# Designing a minibinder against a bacterial thioredoxin-dependent peroxiredoxin

The chosen site on this bacterial thioredoxin-dependent peroxiredoxin mixes oily side chains with acidic ones. Leucine, valine, methionine and phenylalanine lie among glutamates, across helices and adjoining loops. A binder has to cover the nonpolar surface without stranding those carboxylates away from water or a polar partner.

Target sequence: MSGGESPRPGAPAPDFRLPSTEGEVSLGEWAGRGKVVLAFYAEDGTPACASELEGFKAEYELIRELGAGVIGISRDGLASHRAFAERAGGFPFPLASDVDLKVGRAYGVDDPDSRRHRRAVFVIGEGGSVLHADTRFQPGSVPAMTAVFEALGLEF

Starting binder, 85 residues: SLVALFESMDRAERRRAKKRMLIMRLEYRINGEVRASPVKEQSSPFYRRVLDLIRESGRDDTRFYRIFRAMIRIIRRDEEEEEAQ

This is the structural model for those sequences.
Amino acid sequence: MSGGESPRPGAPAPDFRLPSTEGEVSLGEWAGRGKVVLAFYAEDGTPACASELEGFKAEYELIRELGAGVIGISRDGLASHRAFAERAGGFPFPLASDVDLKVGRAYGVDDPDSRRHRRAVFVIGEGGSVLHADTRFQPGSVPAMTAVFEALGLEF
Amino acid sequence: SLVALFESMDRAERRRAKKRMLIMRLEYRINGEVRASPVKEQSSPFYRRVLDLIRESGRDDTRFYRIFRAMIRIIRRDEEEEEAQ
């Protein structure tokens, strides 16, 4: 059995339930209501990870208008997530804790050197299939964010 | 008005214009400027007005979102008409 590869567009997204700043989040429940952006990041409060989440915060109104949700995911615990959100002025979406990196491994975005998630973005369709996978997401990249919106169904 | 110019386009043009409008907004918010346009866009009244809208709005996205939402409704109307035919 091969391991460690990220699910490709068209494949089923690995399901999960994680604690978050907004209570428990379930991919199955969220994907039942619409598309879901999963934003994996290495660590609360680093400049690159803050830039990624601030980008989704800045675009959140349009994401919500497209019927989609956002879940941020890292290894950090809830206390760290809440402190990070407080320093950032709040996030309109949950920050989920994957403390044992189980979800990161299922999505192929665990980094064995850091033992944390790589910065990655997936878009999950209603019904649970992967619509988009960017396993080297670059914060501040216009093409990277445009591809997310295309996967969310912004009619281009 | 921007919406009137958008509505005067054919359906393929509307889809391209909506995509370009989003890209211009993202470029401005992320980089502080819109990347230089192809010569064809530079002469377009629509793209000039989008650029003015983005620059005039600054940090207040209310007008941008209102106009963008109107464009989404026009495109959805196009799709409904295509399905009915």

Nothing here has been assayed, and all structures and binding effects are model predictions. The binder meets the target with its helices 2 and 5. Each candidate is made from, and compared with, the best design so far, called the template.

## Helix 2 and the surface around target E59 and V142

Candidate 1 combines R29L, I30V and Y65Q. In the template, R29 lies against target A58 and forms a salt bridge with E59, I30 covers target G140 and V142, and Y65 on helix 5 rests on target E61 and L62. The candidate is predicted to bind more weakly and is set aside. Its placement is too uncertain to read contacts from. Losing a charge pair and shrinking two contact residues could each contribute.

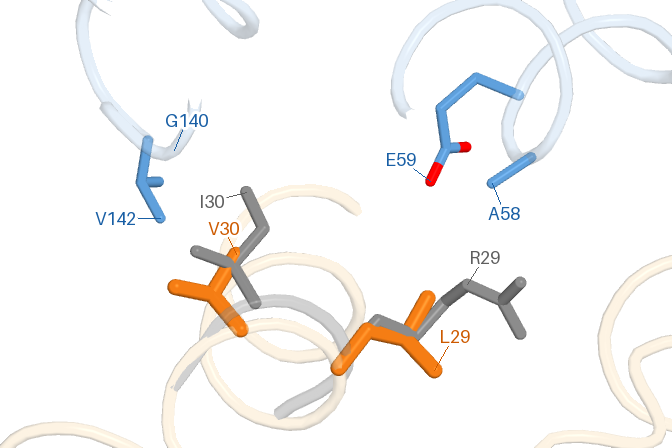
Binder mutations I30V and R29L, overlaid on the template's pose near target A58, E59, G140 and V142, with old side chains gray, new ones orange and target residues blue. Only one of the repeated predictions is pictured each time, with dashes for its possible hydrogen bonds; the text follows the consensus of the predictions, so the two can differ.

Candidate 2 carries L26H, E27S and R29K. L26 sits against target E59, V142 and M145, E27 only grazes V142, and R29 pairs with E59. Predicted affinity decreases, so the template stays. Again no reliable binding geometry emerges. Lysine preserves the charge at 29, which makes the polar histidine on a largely oily patch a reasonable suspect, though its effect is not isolated.

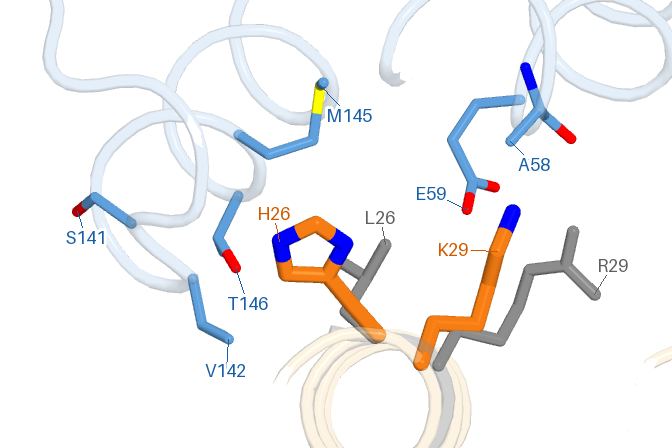
L26H and R29K, overlaid on the template's pose beside target A58, E59, V142 and M145.

## The far end of helix 5

Candidate 3 makes the single mutation E80A, at a glutamate with no lasting contact with the target. It is predicted to bind more tightly and becomes the template. The alanine makes no steady contact either, so the interface does not explain the gain. Alanine may favor the helix, or removing a negative charge may help near an acidic target.

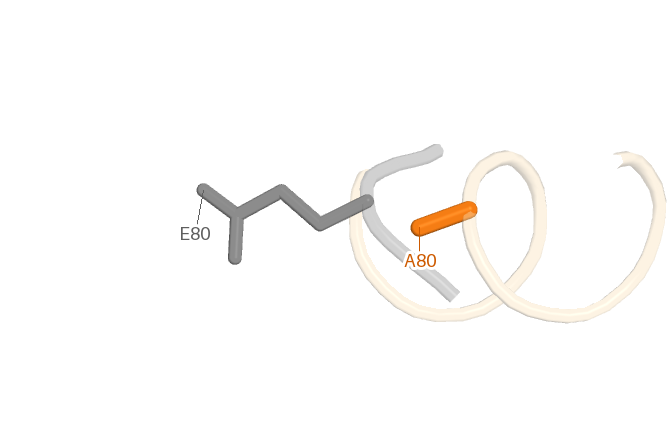
E80A on the binder, with no target residue close enough to be drawn.

## Binder positions 25 to 31 and the neighboring face of helix 5

Candidate 4 changes only the isoleucine that covers target G140 and V142, through I30H. Predicted affinity decreases, and isoleucine is retained. The histidine turns to target G55 and hydrogen-bonds to E59. Meanwhile, binder R29 loses its salt bridge to E59, and binder L22 loses contact with target L154. The new hydrogen bond seems a poor trade for nonpolar cover and a charge pair.

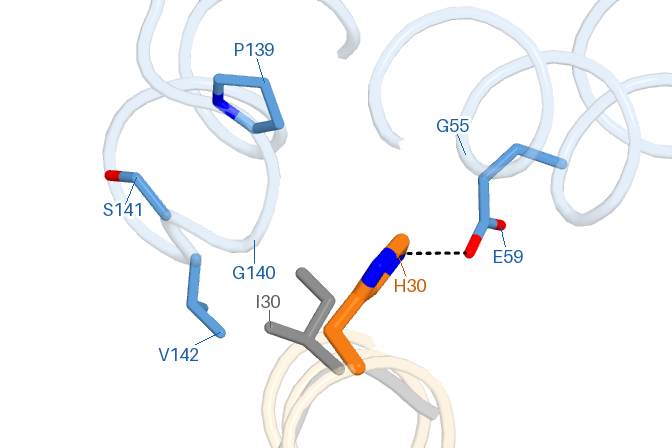
I30H among target G55, E59, G140 and V142.

In candidate 5, the mutations are R25N, N31S and Y65L. R25 forms a salt bridge with target E59 and a hydrogen bond to the backbone of A58. N31 brushes target G140 and V142, while Y65 lies on target E61 and L62. This candidate is predicted to bind much more weakly and is dropped. It cannot be placed with confidence. Asparagine lacks arginine's reach and charge, a plausible cost, but the other mutations may share the blame.

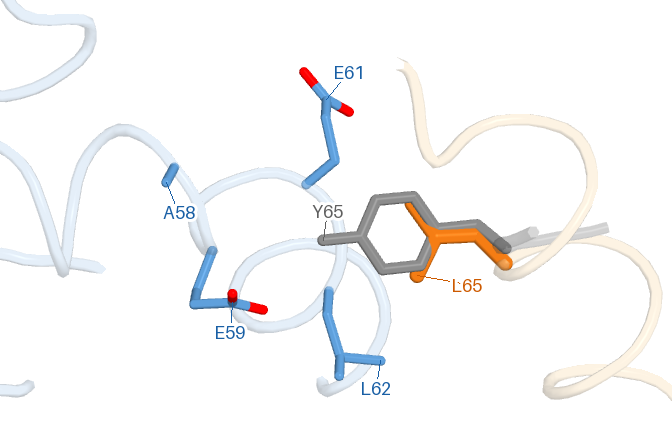
Y65L beside target A58, E59, E61 and L62.

Candidate 6 has L26M alone, replacing the leucine against target E59, V142 and M145. Predicted affinity decreases sharply, and the template is unchanged. No dependable pose remains to show why. Methionine is also nonpolar, so greasiness alone is apparently insufficient here. Its flexible, unbranched chain may fit the patch less firmly.

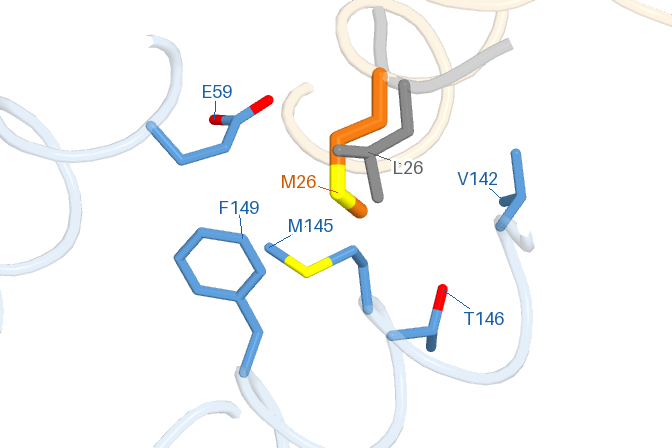
L26M with target E59, V142, M145, T146 and F149.

Candidate 7 brings together I30Y, Y65T and R69K. I30 touches target G140 and V142, Y65 touches target E61 and L62, and R69 forms a salt bridge with target E65. The result is predicted to bind more tightly, and all three mutations enter the template. Y30 spans target G140, S141 and V142. The smaller T65 contacts target E65, and K69 preserves the salt bridge. A broad tyrosine ring may suit the backbone exposed at glycine better than the smaller, more polar histidine did, but credit belongs to the set.

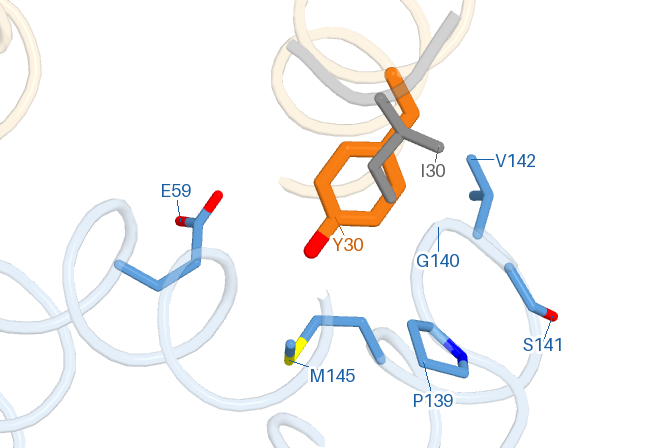
I30Y beside target G140, S141 and V142, with E59, P139 and M145 nearby.

Candidate 8 introduces L26F, where the leucine now touches target V142 and M145. It is predicted to bind far more weakly and is not kept. The binder adopts a different pose, with F26 against target E59, L62, M145, F149, L154 and F156, and away from V142. This template may be unable to fit the larger ring without shifting, and broad contact at one residue need not mean a better interface overall.

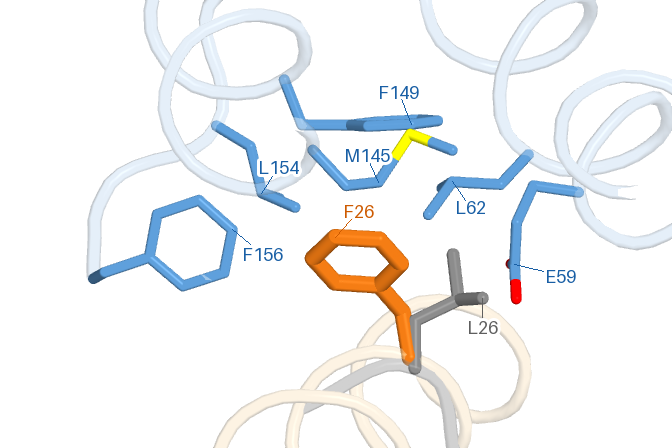
L26F, with the previous binder overlaid on the new pose, near target E59, L62, M145, F149, L154 and F156.

With R25M, candidate 9 replaces an arginine that forms a salt bridge to target E59. Predicted affinity decreases, so R25 stays. Methionine finds no steady partner. Elsewhere, binder K18 moves from target L154 to F156, binder L22 and I75 reach target T146 and L154 respectively, and binder K69 loses its packing against target E65. The new contacts apparently do not make up for the missing charge pair. Both this result and the one involving R25N fit a need for positive charge here.

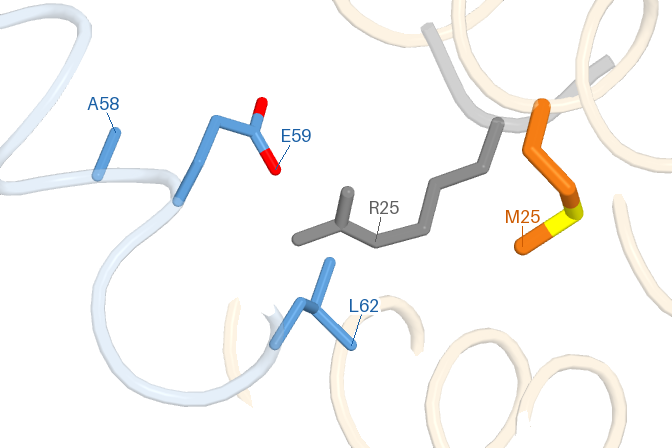
R25M near target A58, E59 and L62.

## The target's C-terminal loop and nearby contacts

Candidate 10 combines K18L, D61E and R66E. K18 lies against target L154, D61 barely reaches target A58, and R66 has no stable target contact. Predicted affinity increases, making this the new template. L18 keeps the contact with L154, neither new glutamate engages the target steadily, and binder R76 now touches target L66 and hydrogen-bonds to its backbone. Leucine is a natural partner for another leucine, but the glutamates could also matter by influencing how helix 5 sits.

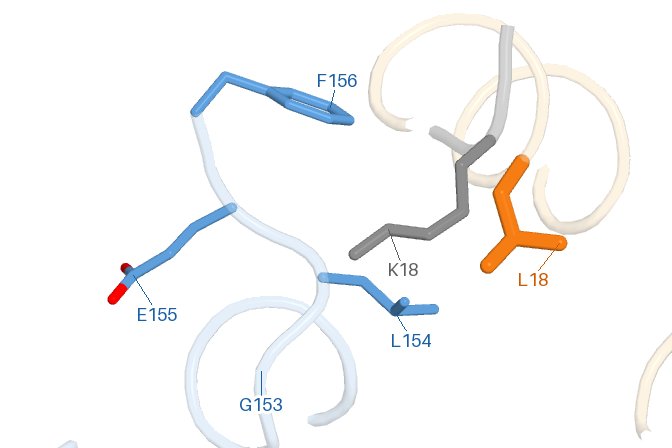
K18L beside target G153, L154, E155 and F156.

Candidate 11 makes L18K, I23V and Y30G. L18 contacts target L154, I23 contacts target T146, and Y30 covers target G140 through V142. Binding is predicted to be much weaker, and none of these mutations is carried forward. The binder's position becomes uncertain. Each mutation reduces nonpolar character or bulk at a contact, and glycine may also destabilize helix 2.

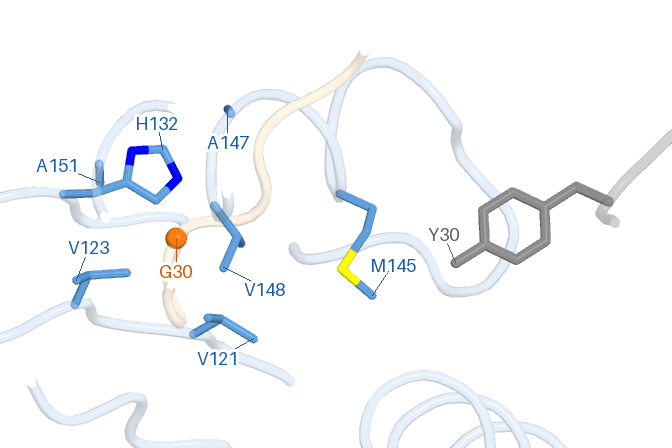
Y30G, overlaid on the template's pose, with target V121, V123, H132, M145, A147, V148 and A151 drawn.

Candidate 12 carries R15D, L22N and R73M. R15 rests on target F156, L22 on target F149, and R73 forms a salt bridge with target E65. A large decrease in predicted affinity leaves the template in place. There is no trustworthy complex to inspect. Short polar side chains probably cover the phenylalanines poorly, and methionine cannot replace the charge pair, but these costs cannot be separated.

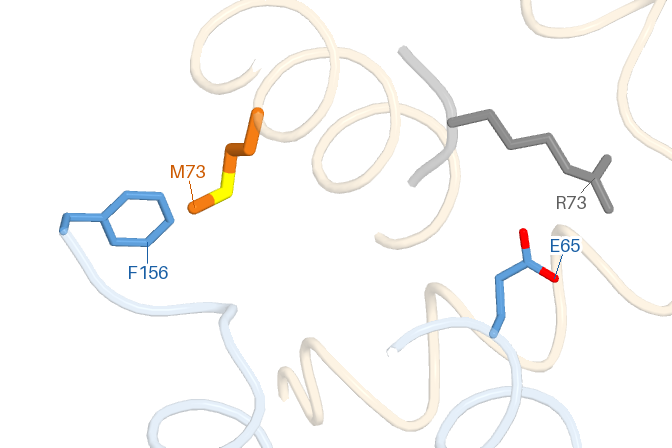
R73M, overlaid on the template's pose, with target E65 and F156.

## The patch around target M145

Candidate 13 tries L26F again, now on the template containing L18, E61 and E66. The leucine still touches target V142 and M145. This time the design is predicted to bind more tightly, and it becomes the template. F26 keeps both contacts and adds target E59, T146 and F149. Binder R25 and F64 reach target L62, and binder F68 trades target L154 for E65. Salt bridges from binder K69 to target E61 and from binder R73 to target E65 are lost.

The ring seems to fill the patch more completely than leucine. Only K18L, D61E and R66E distinguish this candidate from candidate 8, so some part of that set changes how the ring is accommodated. A mutation's value can reverse with its background.

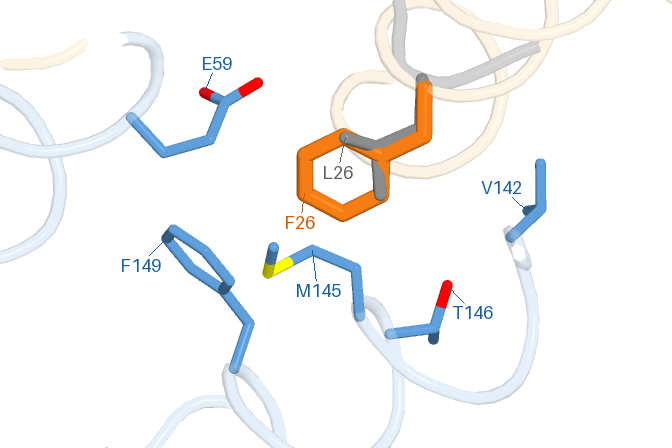
L26F against target E59, V142, M145, T146 and F149.

## Helix 5 and the rim of the interface

Candidate 14 reverses a charge with E61R, at a binder residue that only skims target A58. Predicted affinity is essentially unchanged, and the template keeps its glutamate. The arginine makes no lasting contact, which suggests that positive charge here adds little without a partner.

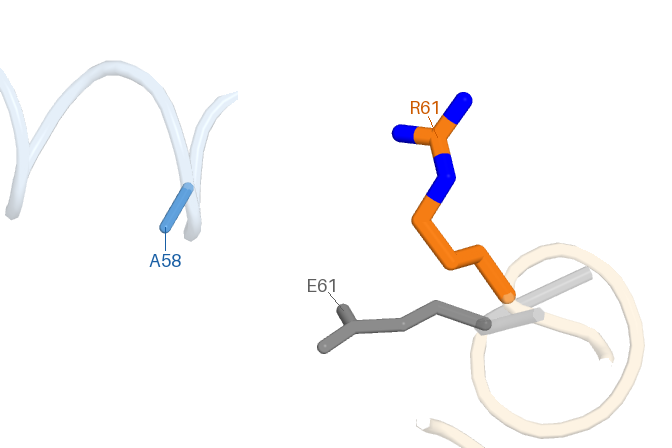
Binder E61R near target A58.

Candidate 15 combines R35D, I72L and E79F. I72 lies against target E65 and L66, while R35, in a loop, and E79 have no steady target contacts. It is predicted to bind about as tightly as the template and is not adopted. L72 keeps the same partners, D35 and F79 remain unengaged, and binder L18 loses contact with target L154. Position 72 appears to accept either branched side chain, although opposing effects could cancel.

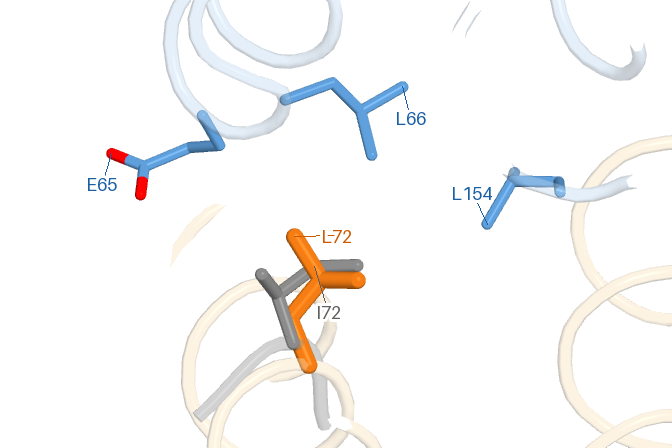
I72L with target E65, L66 and L154.

Candidate 16 shortens a side chain that does not steadily touch the target, through I67V. Predicted affinity holds level, and I67 stays. Valine also remains out of contact, consistent with a conservative change outside the interface.

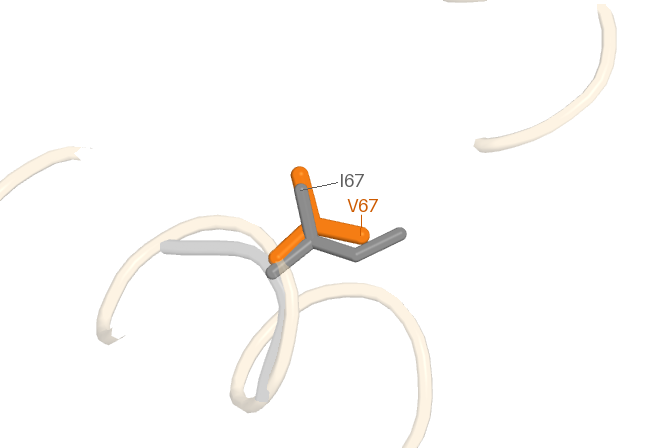
I67V on the binder, with no target residue near enough to be drawn.

Candidate 17 tests E79F alone, at a glutamate with no persistent target partner. There is no appreciable change in predicted affinity, so the template stands. F79 does reach target F156, but this aromatic contact at the rim may be too exposed to add much.

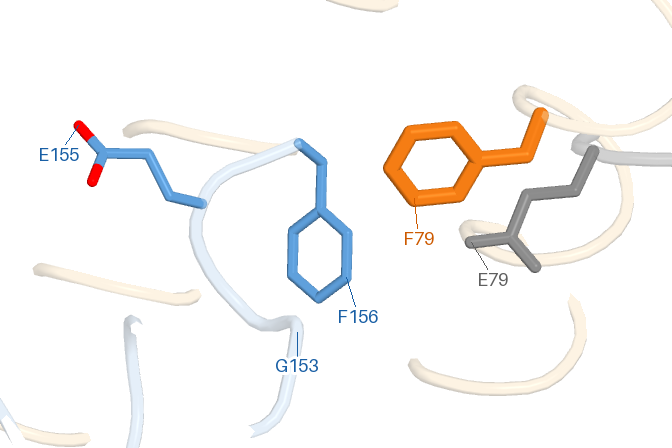
E79F near target G153, E155 and F156.

## The complex as a whole

Candidate 13 is the best design overall. It carries K18L, L26F, I30Y, D61E, Y65T, R66E, R69K and E80A. It is predicted to bind much more tightly than the starting binder, and its interface is modelled with confidence.

Final sequence: SLVALFESMDRAERRRALKRMLIMRFEYRYNGEVRASPVKEQSSPFYRRVLDLIRESGRDETRFTEIFKAMIRIIRRDEAEEEAQ

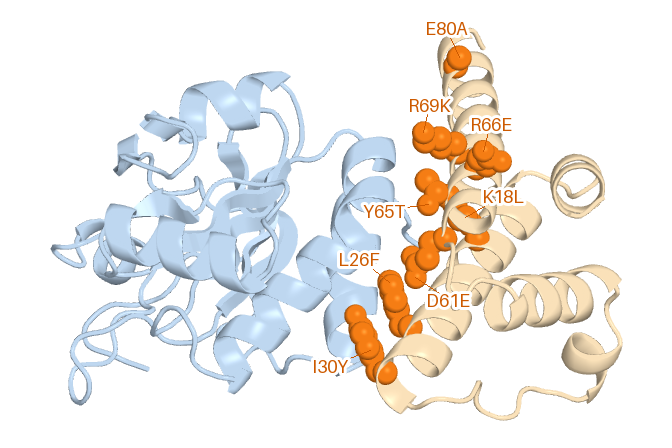
The final complex, with the target pale blue, the binder pale orange and side chains that differ from the start shown as orange spheres.

## What this target wants from a binder

The predictions favor a nonpolar face on helix 2, centered on position 26 over target V142, M145 and F149. Phenylalanine does best there in the final background, while leucine is serviceable in the earlier ones. Tyrosine at 30, adopted as part of a set, covers target G140 through V142. Binder L18, L22 and I23 extend the face over target L154, F149 and T146, and the long side chains of R15 and K19 lie against target F156.

They also favor positive charges placed directly beside target glutamates. Binder R25 and R29 pair with target E59, with the clearest evidence for R25, and binder K19 pairs with target E150. On helix 5, nonpolar F64, F68 and I72 cover target L62 and L66, and K69 lies along target E65.

The predictions argue against methionine at 26, histidine at 30 and loss of the charge at 25. Combinations that put small or polar residues on the nonpolar face also fare poorly. The tested mutations at binder positions 61, 67 and 79 offer little on the final template. Bulk at 26 is worth testing again whenever the background changes, with attention to whether the binder holds its pose.